Q: The target is the glycogen debranching enzyme of Clavibacter michiganensis.

Target sequence: MTIDLPPVSRSYISRPYPLGATVVARDGGLPSGLNVAVYSETAEAVEVCVFDHDGTESRTRLSERTGHVFHGLVEGAGIGTRYGLRVHGEWDPARGLRHNPAKLLLDPYAIAIEGHPTWGEDVFAHTFDDPNAINDADSAASMPRSVVADRRFDWEDDEARALRSTRQSSTRST

Starting minibinder: QSAAEILVKLMVSIDERMENEKDPEKKKFLEDIALNLYNSFQLGISKERLSRILDILMGNEEITPEIVAEVMKEIKKQ

A: All structures and binding effects here are predictions from modelled interfaces, not measurements.

Q: What does K9N/L35I do to the binder?

A: Lys9 has no steady target contact, while Leu35, in helix 2, rests against the target's Leu106, Pro117, Trp119, Met143 and Pro144. The pair is predicted to be neutral and is not kept. Ile35 reaches only Leu106 and Pro117, but the binder's Ala34 now meets Trp119, perhaps compensating.

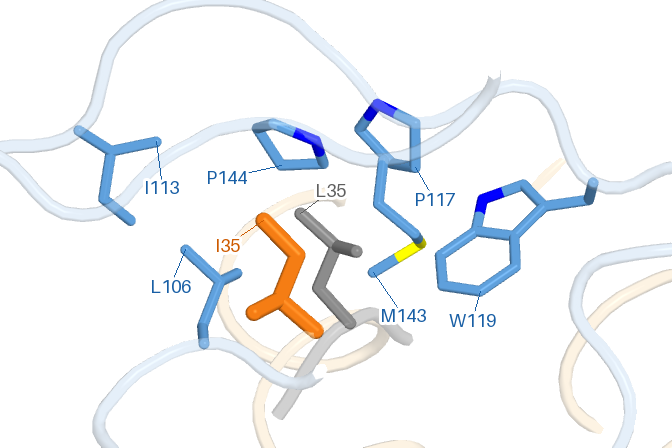
L35I near the target's Leu106, Pro117 and Trp119, with the old side chain gray, the new one orange and target residues blue. Dashes in these pictures mark polar contacts in a single prediction; the description keeps to bonds found in a majority of the models.

Q: What about N39S?

A: Asn39, in helix 2, touches the target's Leu105 and Leu106 and hydrogen-bonds to the Leu106 backbone. Predicted binding is stronger, making this the running best. Ser39 keeps just the hydrogen bond, the pose shifts, and the binder's Ala34 meets Trp119. A smaller polar side chain may let the helix settle more comfortably.

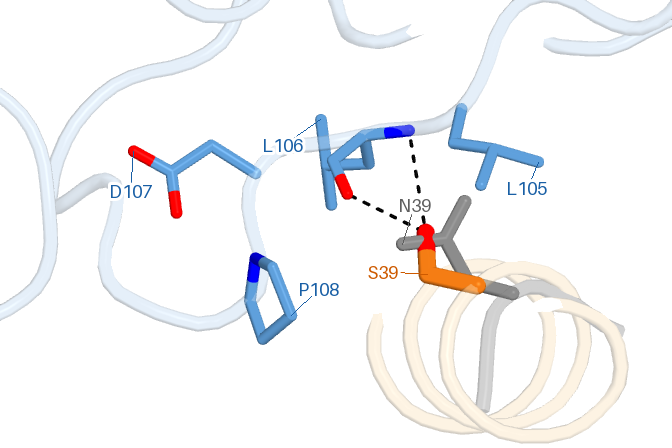
N39S beside the target's Leu105 and Leu106.

Q: And L35R?

A: In the running best, Leu35 lies against the target's Pro117, Trp119 and Pro144. The predicted loss is large, and no reliable pose emerges. This nonpolar patch probably cannot accommodate a long, charged side chain.

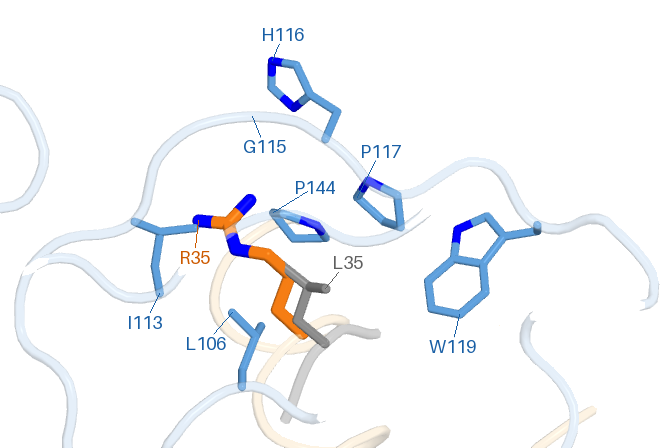
L35R with the target's Pro117, Trp119 and Pro144.

Q: How does E25D/F29Q fare?

A: Glu25 and Phe29 sit in helix 2 without steady target contacts. Predicted binding is about the same, so neither edit is kept. The pose shifts, but both replacements stay off the interface.

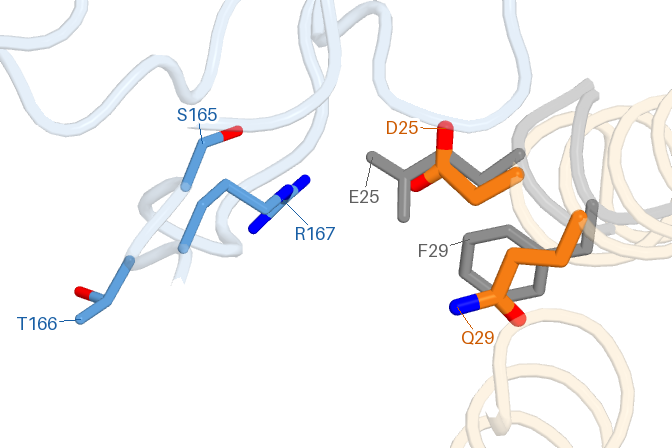
E25D/F29Q with the target's Ser165, Thr166 and Arg167.

Q: What happens with A4G/Q42N?

A: Ala4, in helix 1, has no steady contact; Gln42, in helix 2, touches the target's Lys103 and Leu105. The pair is predicted to be deleterious. Gly4 grazes His126 and Asn42 retains only Leu105, though the shifted pose adds contacts elsewhere. Shorter reach at 42 or a helix loosened by glycine could be responsible.

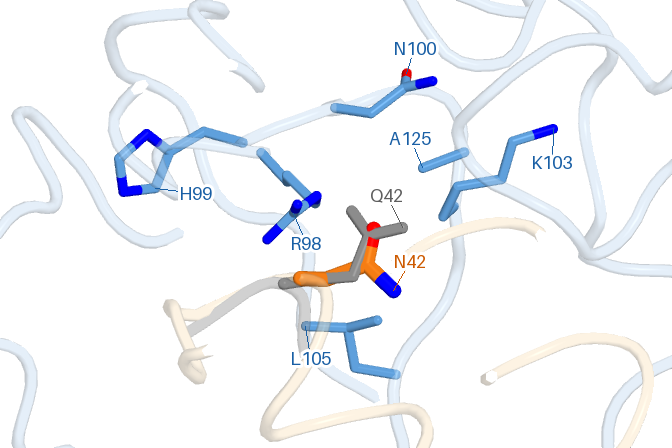
Q42N near the target's Lys103 and Leu105.

Q: What does F41W change?

A: Phe41, in helix 2, leans on the target's Arg98. The edit is predicted to be neutral and is dropped. Trp41 keeps that contact and adds a backbone hydrogen bond to Arg98, while the binder's Ala34 leaves Trp119. Either aromatic ring seems to suit the arginine.

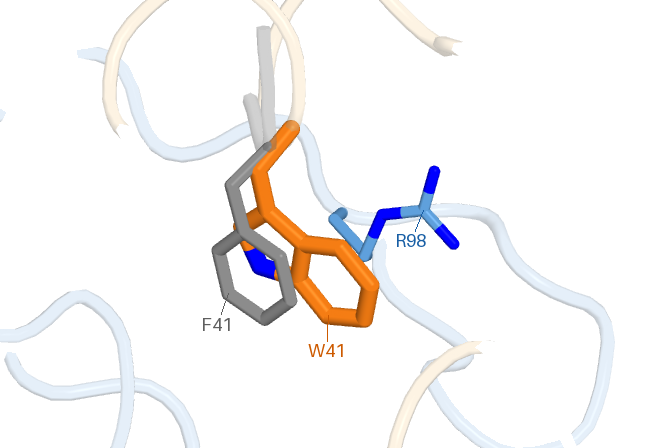
F41W beside the target's Arg98.

Q: And A3G/K26D?

A: Neither Ala3 in helix 1 nor Lys26 in helix 2 steadily touches the target. Predicted binding is essentially unchanged, and the running best stays. The new residues form no lasting contacts either, which likely explains the tolerance.

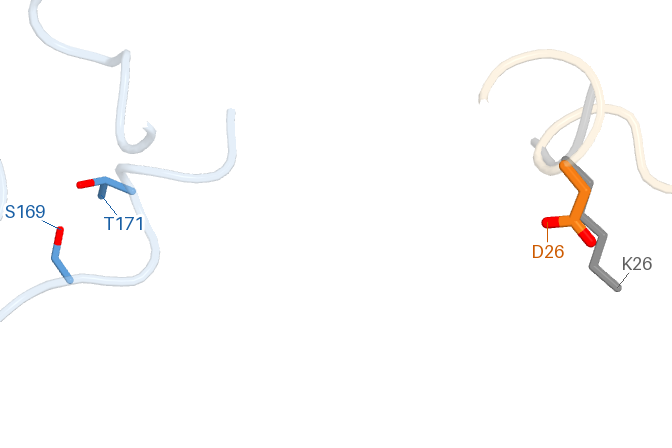
K26D with the target's Ser169 and Thr171.

Q: What comes of E31L?

A: Glu31, in helix 2, hydrogen-bonds to the target's His116 and lies against it and Pro117. Predicted binding is weaker. Leu31 touches both residues but cannot form that bond, and the binder's Ala34 loses Trp119. Nonpolar contact alone appears insufficient here.

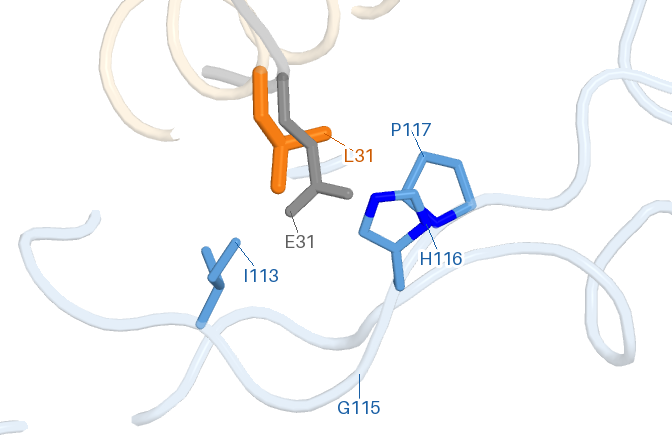
E31L near the target's His116 and Pro117.

Q: And E31M?

A: This replaces the same glutamate, with its bond to His116. It too brings a predicted loss. Met31 touches only Pro117, although the binder's Ala4 and Leu7 reach the target's His126 and Phe124. Both replacements lack the hydrogen bond, suggesting that it matters.

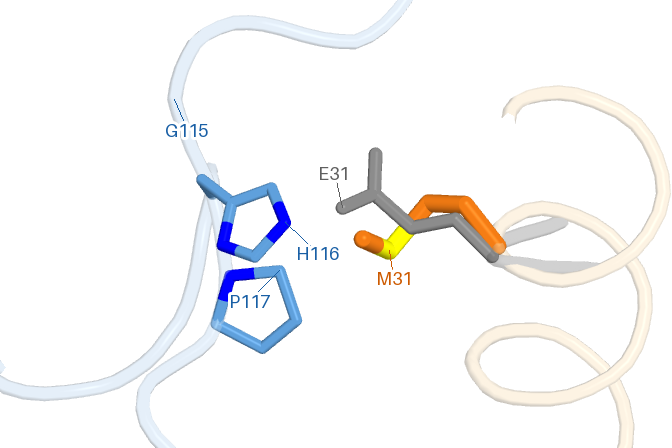
E31M near the target's His116 and Pro117.

Q: What about F29Y?

A: Phe29 has no steady partner on the target. The edit is predicted to be neutral and is not carried forward. Tyr29 finds no partner either, so its hydroxyl apparently adds little.

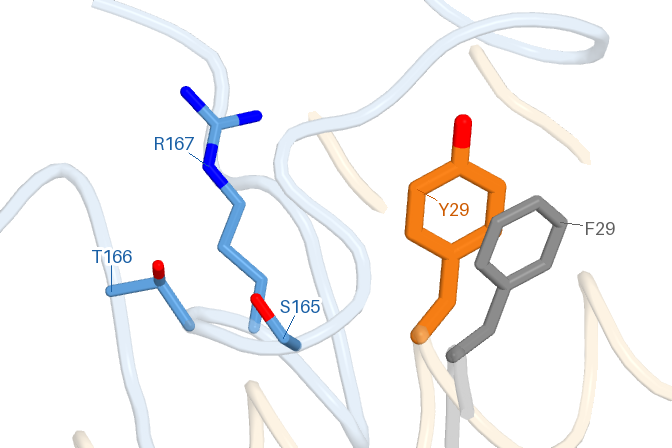
F29Y with the target's Ser165, Thr166 and Arg167.

Q: How does E31G/L35I do?

A: Glu31 bonds to the target's His116, and Leu35 covers Pro117, Trp119 and Pro144. Predicted binding is far weaker, with no dependable pose. Glycine removes the bonding side chain and may loosen helix 2, while isoleucine reshapes the neighbouring contact. Their shares cannot be separated.

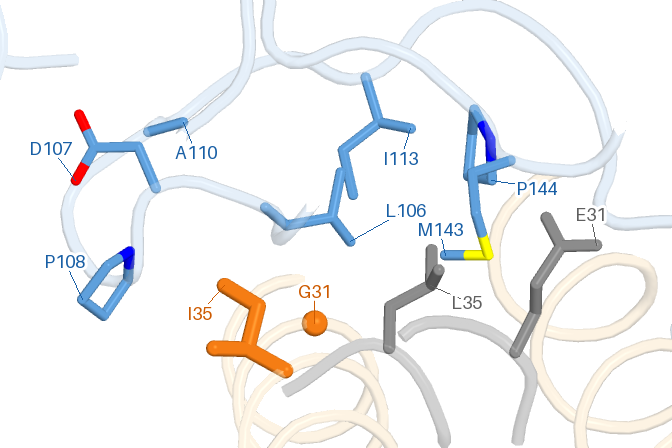
E31G/L35I near the target's Leu106, Met143 and Pro144.

Q: And P65K/V68S?

A: Pro65 and Val68, in helix 4, make no steady target contact. There is no clear predicted gain or loss, and the running best stands. Despite a shifted pose, both positions remain outside the interface.

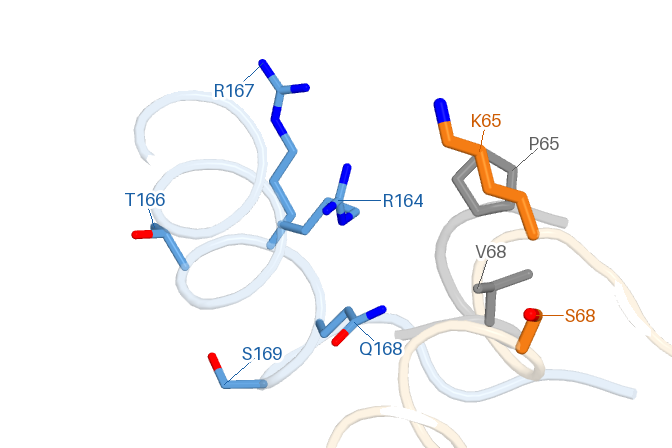
P65K/V68S with the target's Arg164, Arg167 and Gln168.

Q: What does F29Q/Y38M do?

A: Phe29 lacks steady contacts. Tyr38, in helix 2, touches the target's Leu105, Trp119, Val123 and Met143 and hydrogen-bonds to the Val123 backbone. The predicted gain is large, and both edits join N39S in the running best.

Gln29 remains off the interface, while Met38 gives up the hydrogen bond and nestles against Trp119, Val123 and Phe124. In the shifted pose, the binder's Ala4, Leu7 and Leu35 gain His126, Phe124 and Met143, respectively. Flexible methionine may fit this hydrophobic patch better than a rigid ring. F29Q was in a neutral pair earlier, so Y38M is the likelier cause, though it is never tried alone.

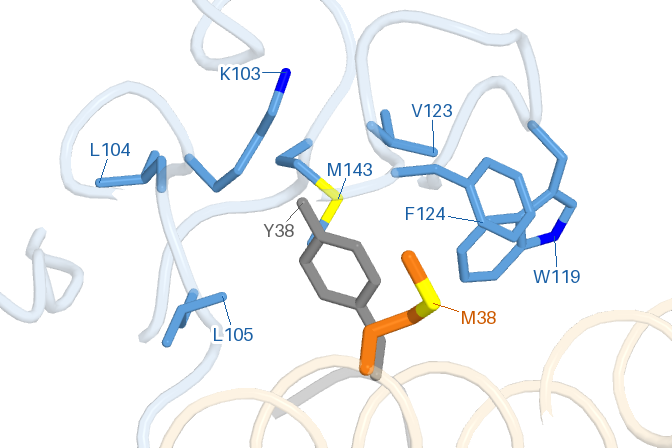
Y38M among the target's Trp119, Val123, Phe124 and Met143.

Q: What about E62L?

A: Glu62 sits in a binder loop without steady target contact. The edit is predicted to be strongly deleterious, and no trustworthy pose is found. The contacts do not explain this; an effect on the binder's own fold is possible.

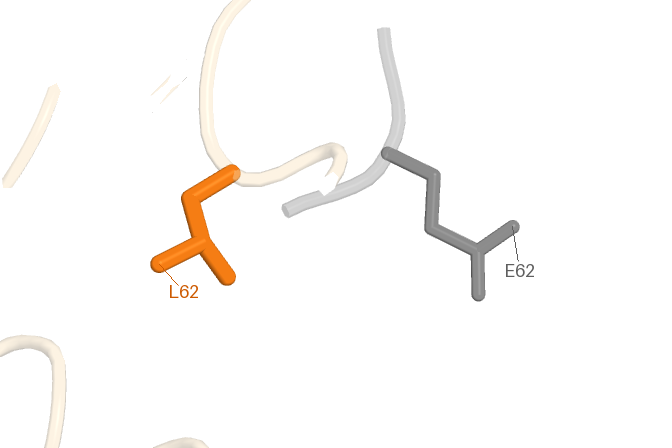
E62L laid onto the running best's pose, with no target residue near enough to draw.

Q: And L35I/M38Y?

A: Leu35 now touches the target's Leu106, Pro117, Trp119, Met143 and Pro144, and Met38 touches Trp119, Val123 and Phe124. Predicted binding is much weaker. Ile35 keeps only Leu106 and Pro117, while Tyr38 regains its former contacts and hydrogen bond but misses Phe124. The binder's Phe41 and Gln42 also lose contacts. Since L35I was tolerated alongside tyrosine in the first design, undoing Y38M plausibly contributes, but both edits may matter.

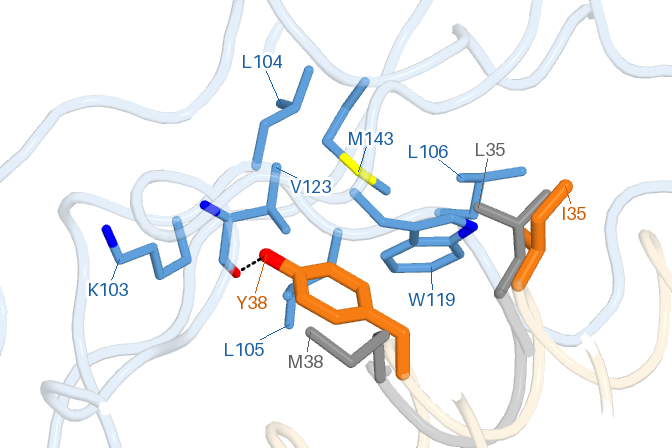
L35I/M38Y near the target's Leu106, Trp119, Val123 and Met143.

Q: Which design is best overall?

A: The one carrying F29Q/Y38M/N39S, with a confidently modelled interface and far stronger predicted binding than the start.

Final sequence: QSAAEILVKLMVSIDERMENEKDPEKKKQLEDIALNLMSSFQLGISKERLSRILDILMGNEEITPEIVAEVMKEIKKQ

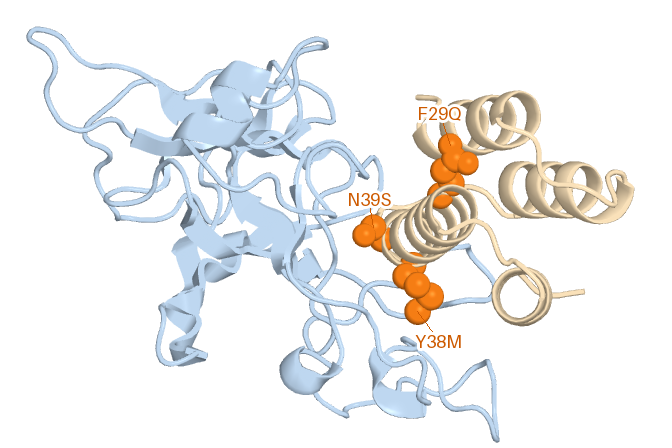
The whole final complex, with the target pale blue, the binder pale orange and side chains differing from the start as orange spheres.

Q: What does this target want from a binder?

A: The predictions favor an interface carried by helix 2, with leucine at 35 and methionine at 38 on the hydrophobic surface around the target's Trp119. Around them, they favor glutamate at 31 to bond with His116, a small serine at 39 to bond with the Leu106 backbone, an aromatic at 41 against Arg98, and probably glutamine at 42 to reach Asn100 and Lys103. The binder's Leu7, Met11 and Leu43 add nonpolar contacts, though no edit probes them.

The predictions disfavor arginine at 35, nonpolar replacements at 31, leucine at 62 and probably a return to tyrosine at 38. Most edits away from the interface leave predicted binding unchanged, but position 62 suggests that lacking target contacts does not make a residue safe to replace.